Scientist: The target is the transcriptional repressor of sporulation, septation and degradative enzyme from Teredinibacter turnerae: MVIVKAKENDAAIIAAIGQSVWVNTYSTDGVVEAIANYVASEFTAQNVLAVIRSRNVYLLGKEKSFIGYAVVNPGNPSELETLYILPRFQRKGYGTQLMRYIINFYKNLSLSCWEHNTEALRFYSKNGLAECGECYFELEGEKHRNVIFCVE

The starting nanobody, numbered sequentially, is: QVQLVESGGGVVQPGRSLRLSCAASGFTLGVITMGWYRQAPGKQRELVASINAIDGSTNYADSVKGRFTISRDNSKNTMYLQMNSLKPEDTAVYYCARFSLNLGILPSFSAYWGQGTQVTVSS

Backbone model:
């Protein structure tokens, strides 16, 4: 699998990957209307095109067949906003491959990770990131703590 | 580069109203929650109000419930905080934030913050 920078013509492929990842995540008990409407309106070629034009987007795949993508918002620090791997290709090292590429390419990178995702916390620490802060958000009436990681 | 820009802050008398706006200059995919936070001098940044990007449900800090209203206009890529019956304890820098879900084998959330707008409530 190779990593390439996305072009504007890749918008539909990226939208399809996003749709698949979101439906898989939020379909544990089936697909409810709110999720269906959100996915259909959020992950469009038009919306992805806007992201490609304002961000650095990377595709993981082979030839013309892609299995995942990452979105980096360039800045100081640059922020990893998205890393999606198609459900069928998860837990096979492909997410690691894409993440490692991004970490090595961006020497001033930050990202946030939910505090209870211990597998992800260990992964980021092993790959040269260190805790540099925290943030909180509210979802479904609960306060969730995220750990912010920065390149050492 | 995507930026969140707050506006509408200022100095007002107690009991007055302000409306804060948060405009995004770019598009962020996969946002699951958005919100307004505030930070008074010497204090931690605290959640004021949030809106679920999927179903539109809202939540408020107890200190602002009934006085503040969060809303959004997706067509303008803008979020609002209507602040009524302002009190001196509402004095703070107000920040907007968006949180997007990162869904790989390593699920996490990405946070996106504005620069802040000052709200001062004093006689």
């Amino acid at each position: 699998m190779v990593i390439v920078k996305a072009k504007e013509n890749d918008a539909a492929i990226i939208a399809a990957i996003g749709q698949s990842v979101w439906v898989n995540t939020y379909s544990t008990d089936g697909v409810v209307e709110a999720i269906a409407n959100y996915v259909a309106s959020e992950f469009t070629a038009q919306n992805v095109l806007a992201v490609i034009r304002s961000r650095n987007v990377y595709l993981l795949g082979k030839e013309k067949s892609f299995i995942g993508y990452a979105v980096v918002n360039p800045g100081n620090p640059s922020e990893l906003e998205t890393l999606y791997i198609l459900p069928r290709f998860q837990r096979k090292g492909y997410g690691t491959q894409l993440m490692r590429y991004i970490i090595n390419f961006y020497k001033n990178l930050s990202l946030s990770c939910w505090e209870h995702n211990t597998e992800a916390l260990r992964f980021y620490s092993k790959n040269g990131l260190a805790e540099c802060g925290e943030c909180y958000f509210e979802l479904e009436g609960e306060k969730h703590r995220n750990v912010i990681f920065c390149v050492e | 580069q995507v930026q969140l820009v707050e506006s509408g802050g200022g100095v007002v008398q107690p009991g007055r109203s302000l409306r804060l706006s948060c405009a995004a200059s770019g598009f962020t995919l996969g946002v699951i929650t958005m919100g307004w936070y505030r930070q008074a001098p010497g204090k931690q940044r605290e959640l004021v109000a949030s809106i679920n990007a999927i179903d539109g449900s809202t939540n408020y800090a107890d200190s602002v419930k009934g006085r503040f209203t969060i809303s959004r206009d997706n067509s303008k890529n803008t979020m609002y905080l209507q602040m009524n019956s302002l009190k001196p304890e509402d004095t703070a820098v107000y920040y907007c934030a968006r949180f997007s879900l990162n869904l790989g084998i390593l699920p996490s959330f990405s946070a996106y913050w504005g620069q802040g707008t000052q709200v001062t409530v004093s006689s």

Colleague: Every structure and outcome here is a computed prediction, with nothing measured in a lab.

Scientist: What do L106D and Y112K in the binder's CDR3 do?

Colleague: They are predicted to impair binding severely. L106 originally rests against target A120 and F123, a nonpolar patch that may suit aspartate poorly, while Y112 only grazes the target. The variant has no reliable pose, so the cause is uncertain.

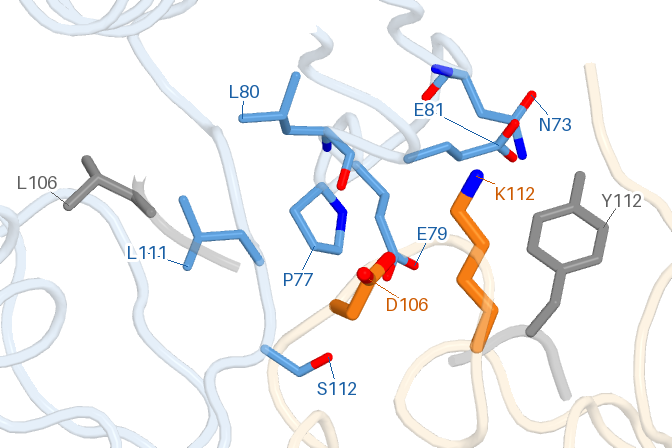
L106D and Y112K are overlaid on the earlier pose near target E79 and E81, with old side chains gray, new ones orange and target residues blue. The close-ups each come from a single predicted structure, whose polar contacts are dashed; the discussion ignores those that don't recur across predictions.

Scientist: And V31A in CDR1 with S110D in CDR3?

Colleague: That pair comes out far behind in the prediction and cannot be placed confidently. Originally, V31's backbone hydrogen-bonds to target Y38, and binder S110 to target E81's backbone. Aspartate might be repelled by that acidic neighborhood.

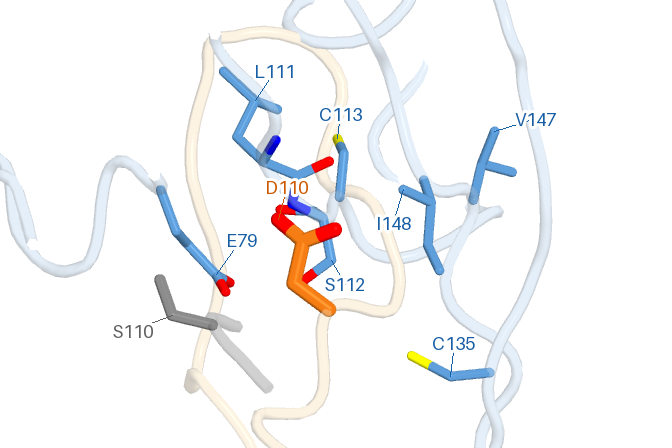
S110D is overlaid on the earlier pose near target E79 and S112.

Scientist: What about L103F, F109S and Y112H in CDR3?

Colleague: Predicted binding is greatly impaired, again without a dependable pose. L103 starts against target V21, T25 and Y84, and F109 against target W114, F137 and N146. Serine would probably forfeit that aromatic packing. The starting sequence remains the working design.

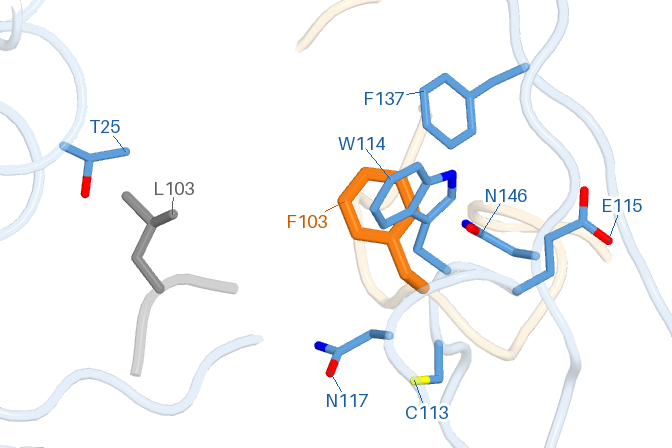
L103F is overlaid on the earlier pose near target T25 and W114.

Scientist: How does A53L in CDR2 fare with L106S, P107Y and S110Y?

Colleague: It comes out ahead in the prediction and becomes the working design. Y110 trades serine's hydrogen bond for one to target L80's backbone and lies against E79 and E81. Y107 gains packing and a backbone bond with target W114. S106 leaves target A120 and F123 for C113 and Y124, taking over proline's backbone bond to N117. L53 still only brushes target Y38, so I suspect the CDR3 substitutions matter more.

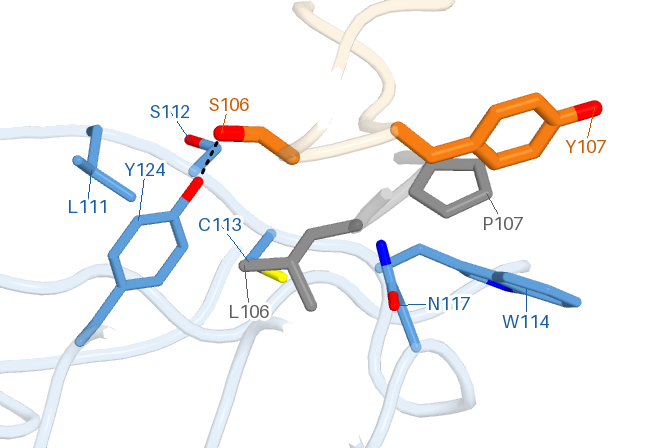
L106S and P107Y appear near target W114 and N117, with the old binder overlaid on the new pose.

Scientist: What happens with I54Y in CDR2 and S108Q in CDR3?

Colleague: They are predicted to impair binding sharply. Y54 keeps target I35 and Y38 but loses Y26. Q108 exchanges serine's contacts with target S112 and C113 for a hydrogen bond to Y124. Either larger side chain may fit less snugly.

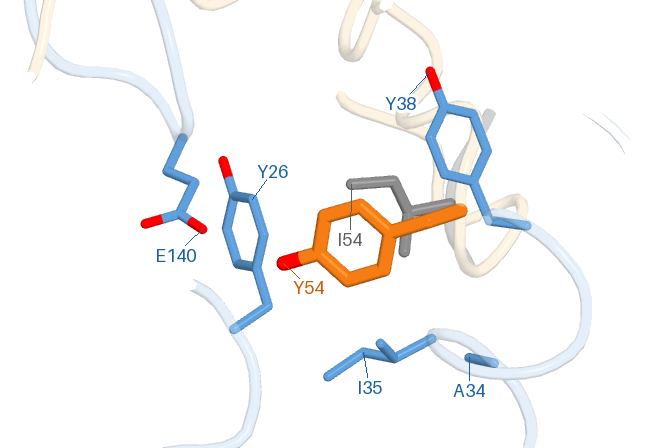
I54Y is shown with target Y26, I35 and Y38.

Scientist: And G30S in CDR1 with L101V in CDR3?

Colleague: Predicted binding is essentially unchanged, so neither is kept. S30 retains the backbone bond to target E42 and adds contact with W22, which V101 touches just as leucine does.

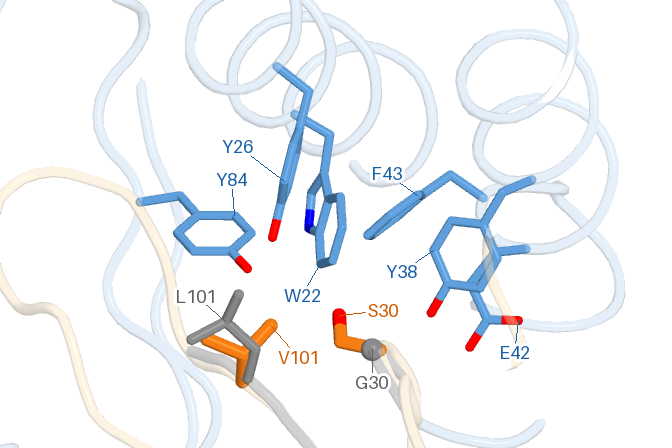
G30S and L101V are shown with target W22 and E42.

Scientist: What of L101W, N102Y and Y107M?

Colleague: This trial comes out behind in the prediction. W101 leaves target W22 for Y26 and L139. Y102 swaps a hydrogen bond to target E81's backbone for packing against L80, L83 and M99, and M107 loses tyrosine's hold on target W114. The new hydrophobic contacts apparently cannot compensate.

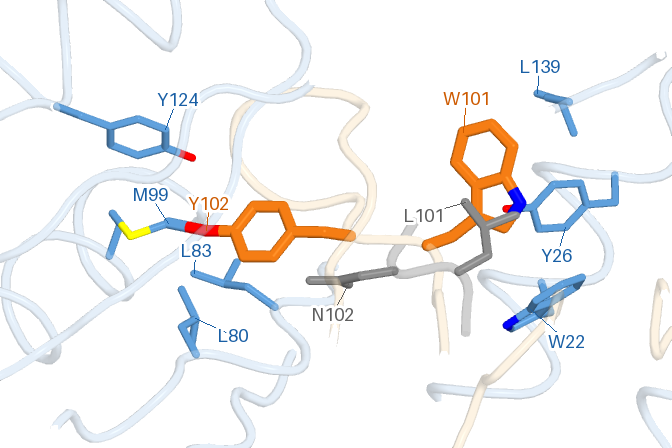
N102Y and L101W are shown with target Y26, L83 and M99.

Scientist: Suppose we combine N59Q in CDR2 with F99L, N102I and L103F in CDR3?

Colleague: That is predicted to impair binding. F103 moves from target W22, T25, Y26 and Y84 to L83, M99 and Y124. I102 gains a backbone bond with target L83, but its nonpolar side chain cannot keep asparagine's bond to E81. L99 still meets target F137, and Q59 hardly reaches the target.

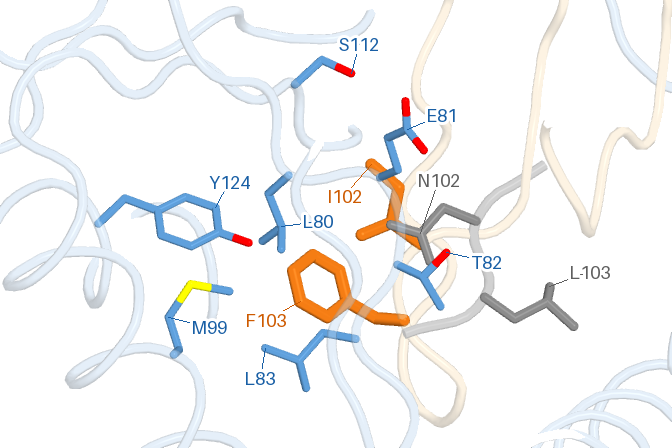
L103F and N102I are shown with target E81, L83 and Y124.

Scientist: How about G30N, F99W, S106D and Y110R?

Colleague: They fall far behind in the prediction. R110 forms a salt bridge with target E79 but gives up L80 and E81. N30 and D106 find hydrogen bonds to target Y84 and Y124 respectively, and W99 stays on F137. New polar bonds may not repay the lost contacts, including binder Y107's packing against target W114.

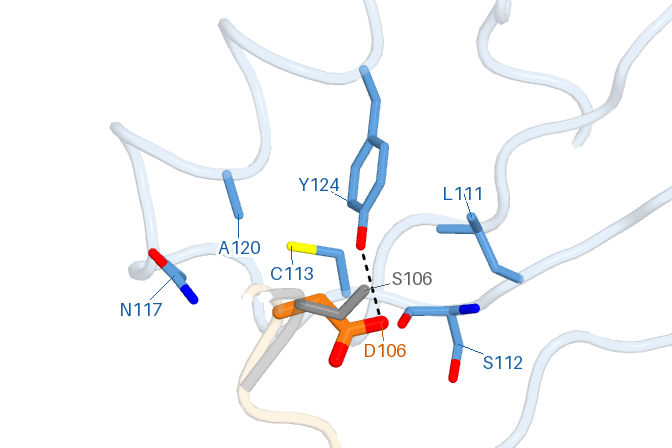
S106D is shown with target C113, N117 and Y124.

Scientist: And I54M, I105Y, S108Q and F109N?

Colleague: The prediction puts them behind. M54 preserves isoleucine's contacts, which suggests the trouble lies in CDR3. There, Y105 leaves target L83 and N117 for G95 and T96, Q108 again loses target S112 and C113, and N109 lacks the ring that meets target F137.

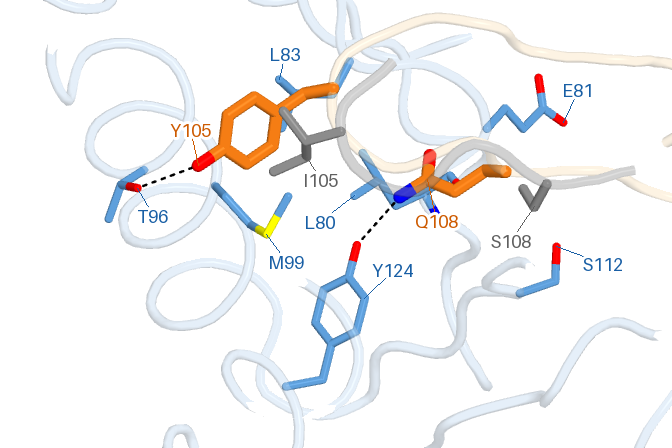
I105Y and S108Q are shown with target L80, T96 and Y124.

Scientist: What does N52R in CDR2 do alongside N102S and F109Y?

Colleague: Together they are predicted to improve binding, and all join the working design. Where asparagine has no stable contact, the longer, positive R52 forms a salt bridge with target E140. S102 keeps the bond to target E81 and adds backbone pairing with L83, while position 109 moves from target F137 to L139. The whole pose shifts, making credit hard to assign.

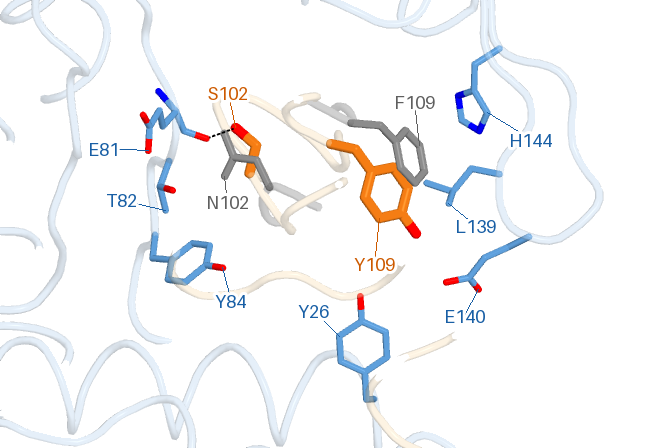
F109Y and N102S are shown with target E81 and L139.

Scientist: And L103M with S106D?

Colleague: The pair comes out ahead in the prediction and is carried forward. M103 touches target Y84 as leucine does, and D106 rests against target N117 instead of hydrogen-bonding to it. Binder Y109 gains a backbone bond to target N146, but these modest changes explain little. Aspartate at 106 also appears in two losing trials, so its companions or the pose probably matter.

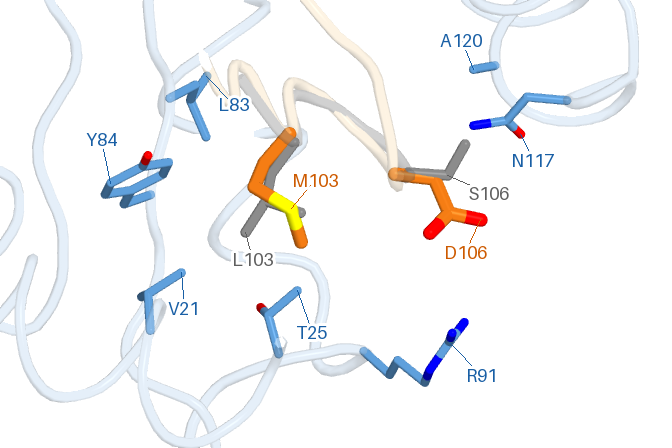
L103M and S106D are shown with target Y84 and N117.

Scientist: What about L29N and V31F in CDR1, with I54F?

Colleague: Predicted binding is badly impaired. The pose moves, and N29 leaves target E42, F43 and V51 for T82 and Y84. F31 adds packing against target Y38, but F54 retains only I35, losing W22, Y26, A34 and Y38. Aliphatic side chains seem better suited to binder positions 29 and 54.

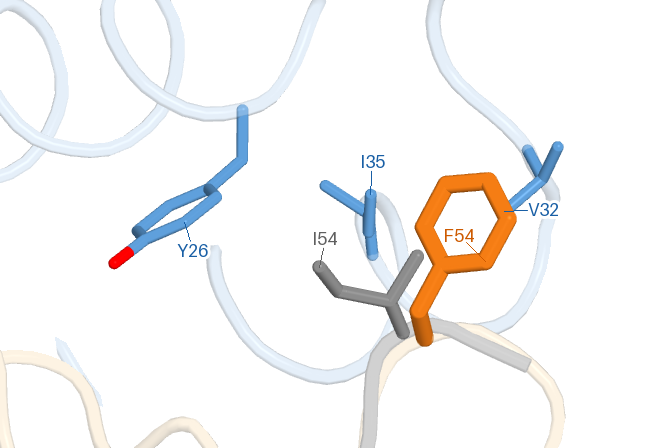
I54F appears near target Y26 and I35, with the old binder overlaid on the new pose.

Scientist: How do V31I, S102V and Y107N fare?

Colleague: They land far behind in the prediction. I31 keeps its backbone bond to target Y38, and position 107 is now peripheral with either residue. V102 touches target L80 and T82 but loses serine's bonds to E81 and L83, making it the likeliest cause.

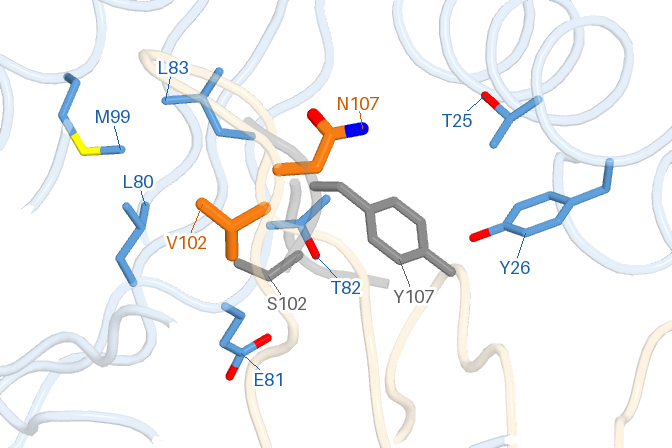
S102V and Y107N are shown with target L80, E81 and L83.

Scientist: And G30N and T33L in CDR1, with I105D and Y110R?

Colleague: These are predicted to impair binding heavily. I105 now sits against target M99, F123 and Y124, a hydrophobic patch that charged D105 fails to engage. R110 again loses target L80 and E81. N30 trades its bond to target E42 for one to T82, while L33 stays on L139.

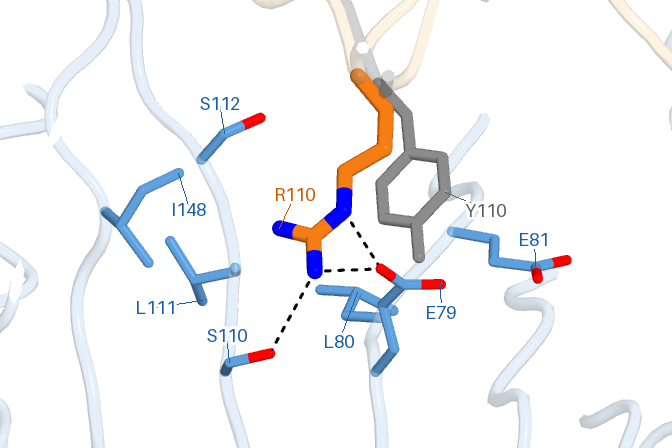
Y110R is shown with target E79, E81 and S110.

Scientist: What of G30L, R52K, L101I and Y110R?

Colleague: The variant comes out far behind in the prediction, with no trustworthy pose to explain why. Even the conservative substitutions disturb well-connected residues: R52 pairs with target E140, and L101 nestles among target W22, T25, Y26 and Y84.

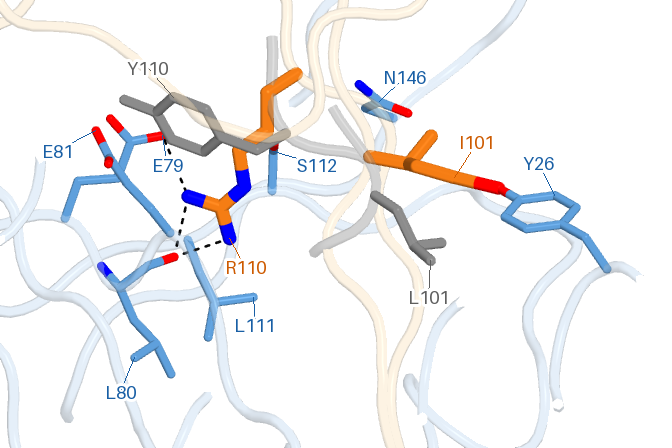
Y110R and L101I are shown with target Y26, E79 and E81.

Scientist: And V31F with Y110R?

Colleague: A large impairment of binding is predicted. F31 keeps the backbone bond to target Y38, whereas R110 replaces tyrosine's broad contact across target E79, L80 and E81 with a salt bridge to E79. Y110R is never tried alone, but its repeated losses suggest that complementary charge cannot replace the ring.

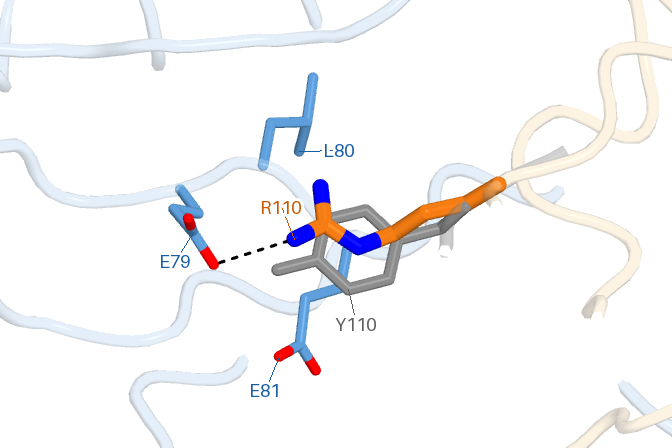
Y110R is shown with target E79, L80 and E81.

Scientist: Which design is best overall?

Colleague: The working design carrying N52R, A53L, N102S, L103M, L106D, P107Y, F109Y and S110Y, which comes out far ahead of the start in the prediction: QVQLVESGGGVVQPGRSLRLSCAASGFTLGVITMGWYRQAPGKQRELVASIRLIDGSTNYADSVKGRFTISRDNSKNTMYLQMNSLKPEDTAVYYCARFSLSMGIDYSYYAYWGQGTQVTVSS

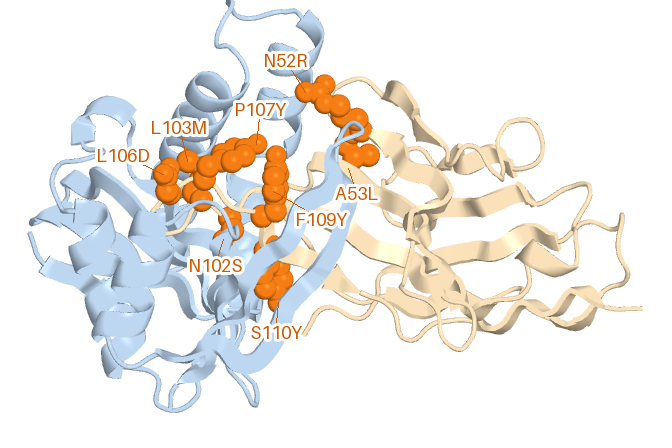
The final complex shows the target in pale blue and the binder in pale orange, with side chains differing from the start as orange spheres.

Scientist: So what does this target want from a binder?

Colleague: The predictions favor aliphatic anchors: binder L29 against target F43 and V51, I54 against Y26, I35 and Y38, L101 against W22 and Y84, and I105 against M99, F123 and Y124. They favor rings at binder 99 and 109 for target F137 and L139, and tyrosine at binder 110 along target E79 to E81. Polar support comes from binder R52 reaching target E140, a small hydrogen-bonding serine at 102, and CDR1 backbone bonds to target Y38 and E42.

Because the substitutions come in groups, individual preferences remain inferences. The predictions lean against charge at binder 105 or 110, rings at 54, glutamine at 108, hydrophobic residues at 102 and small polar ones at 109.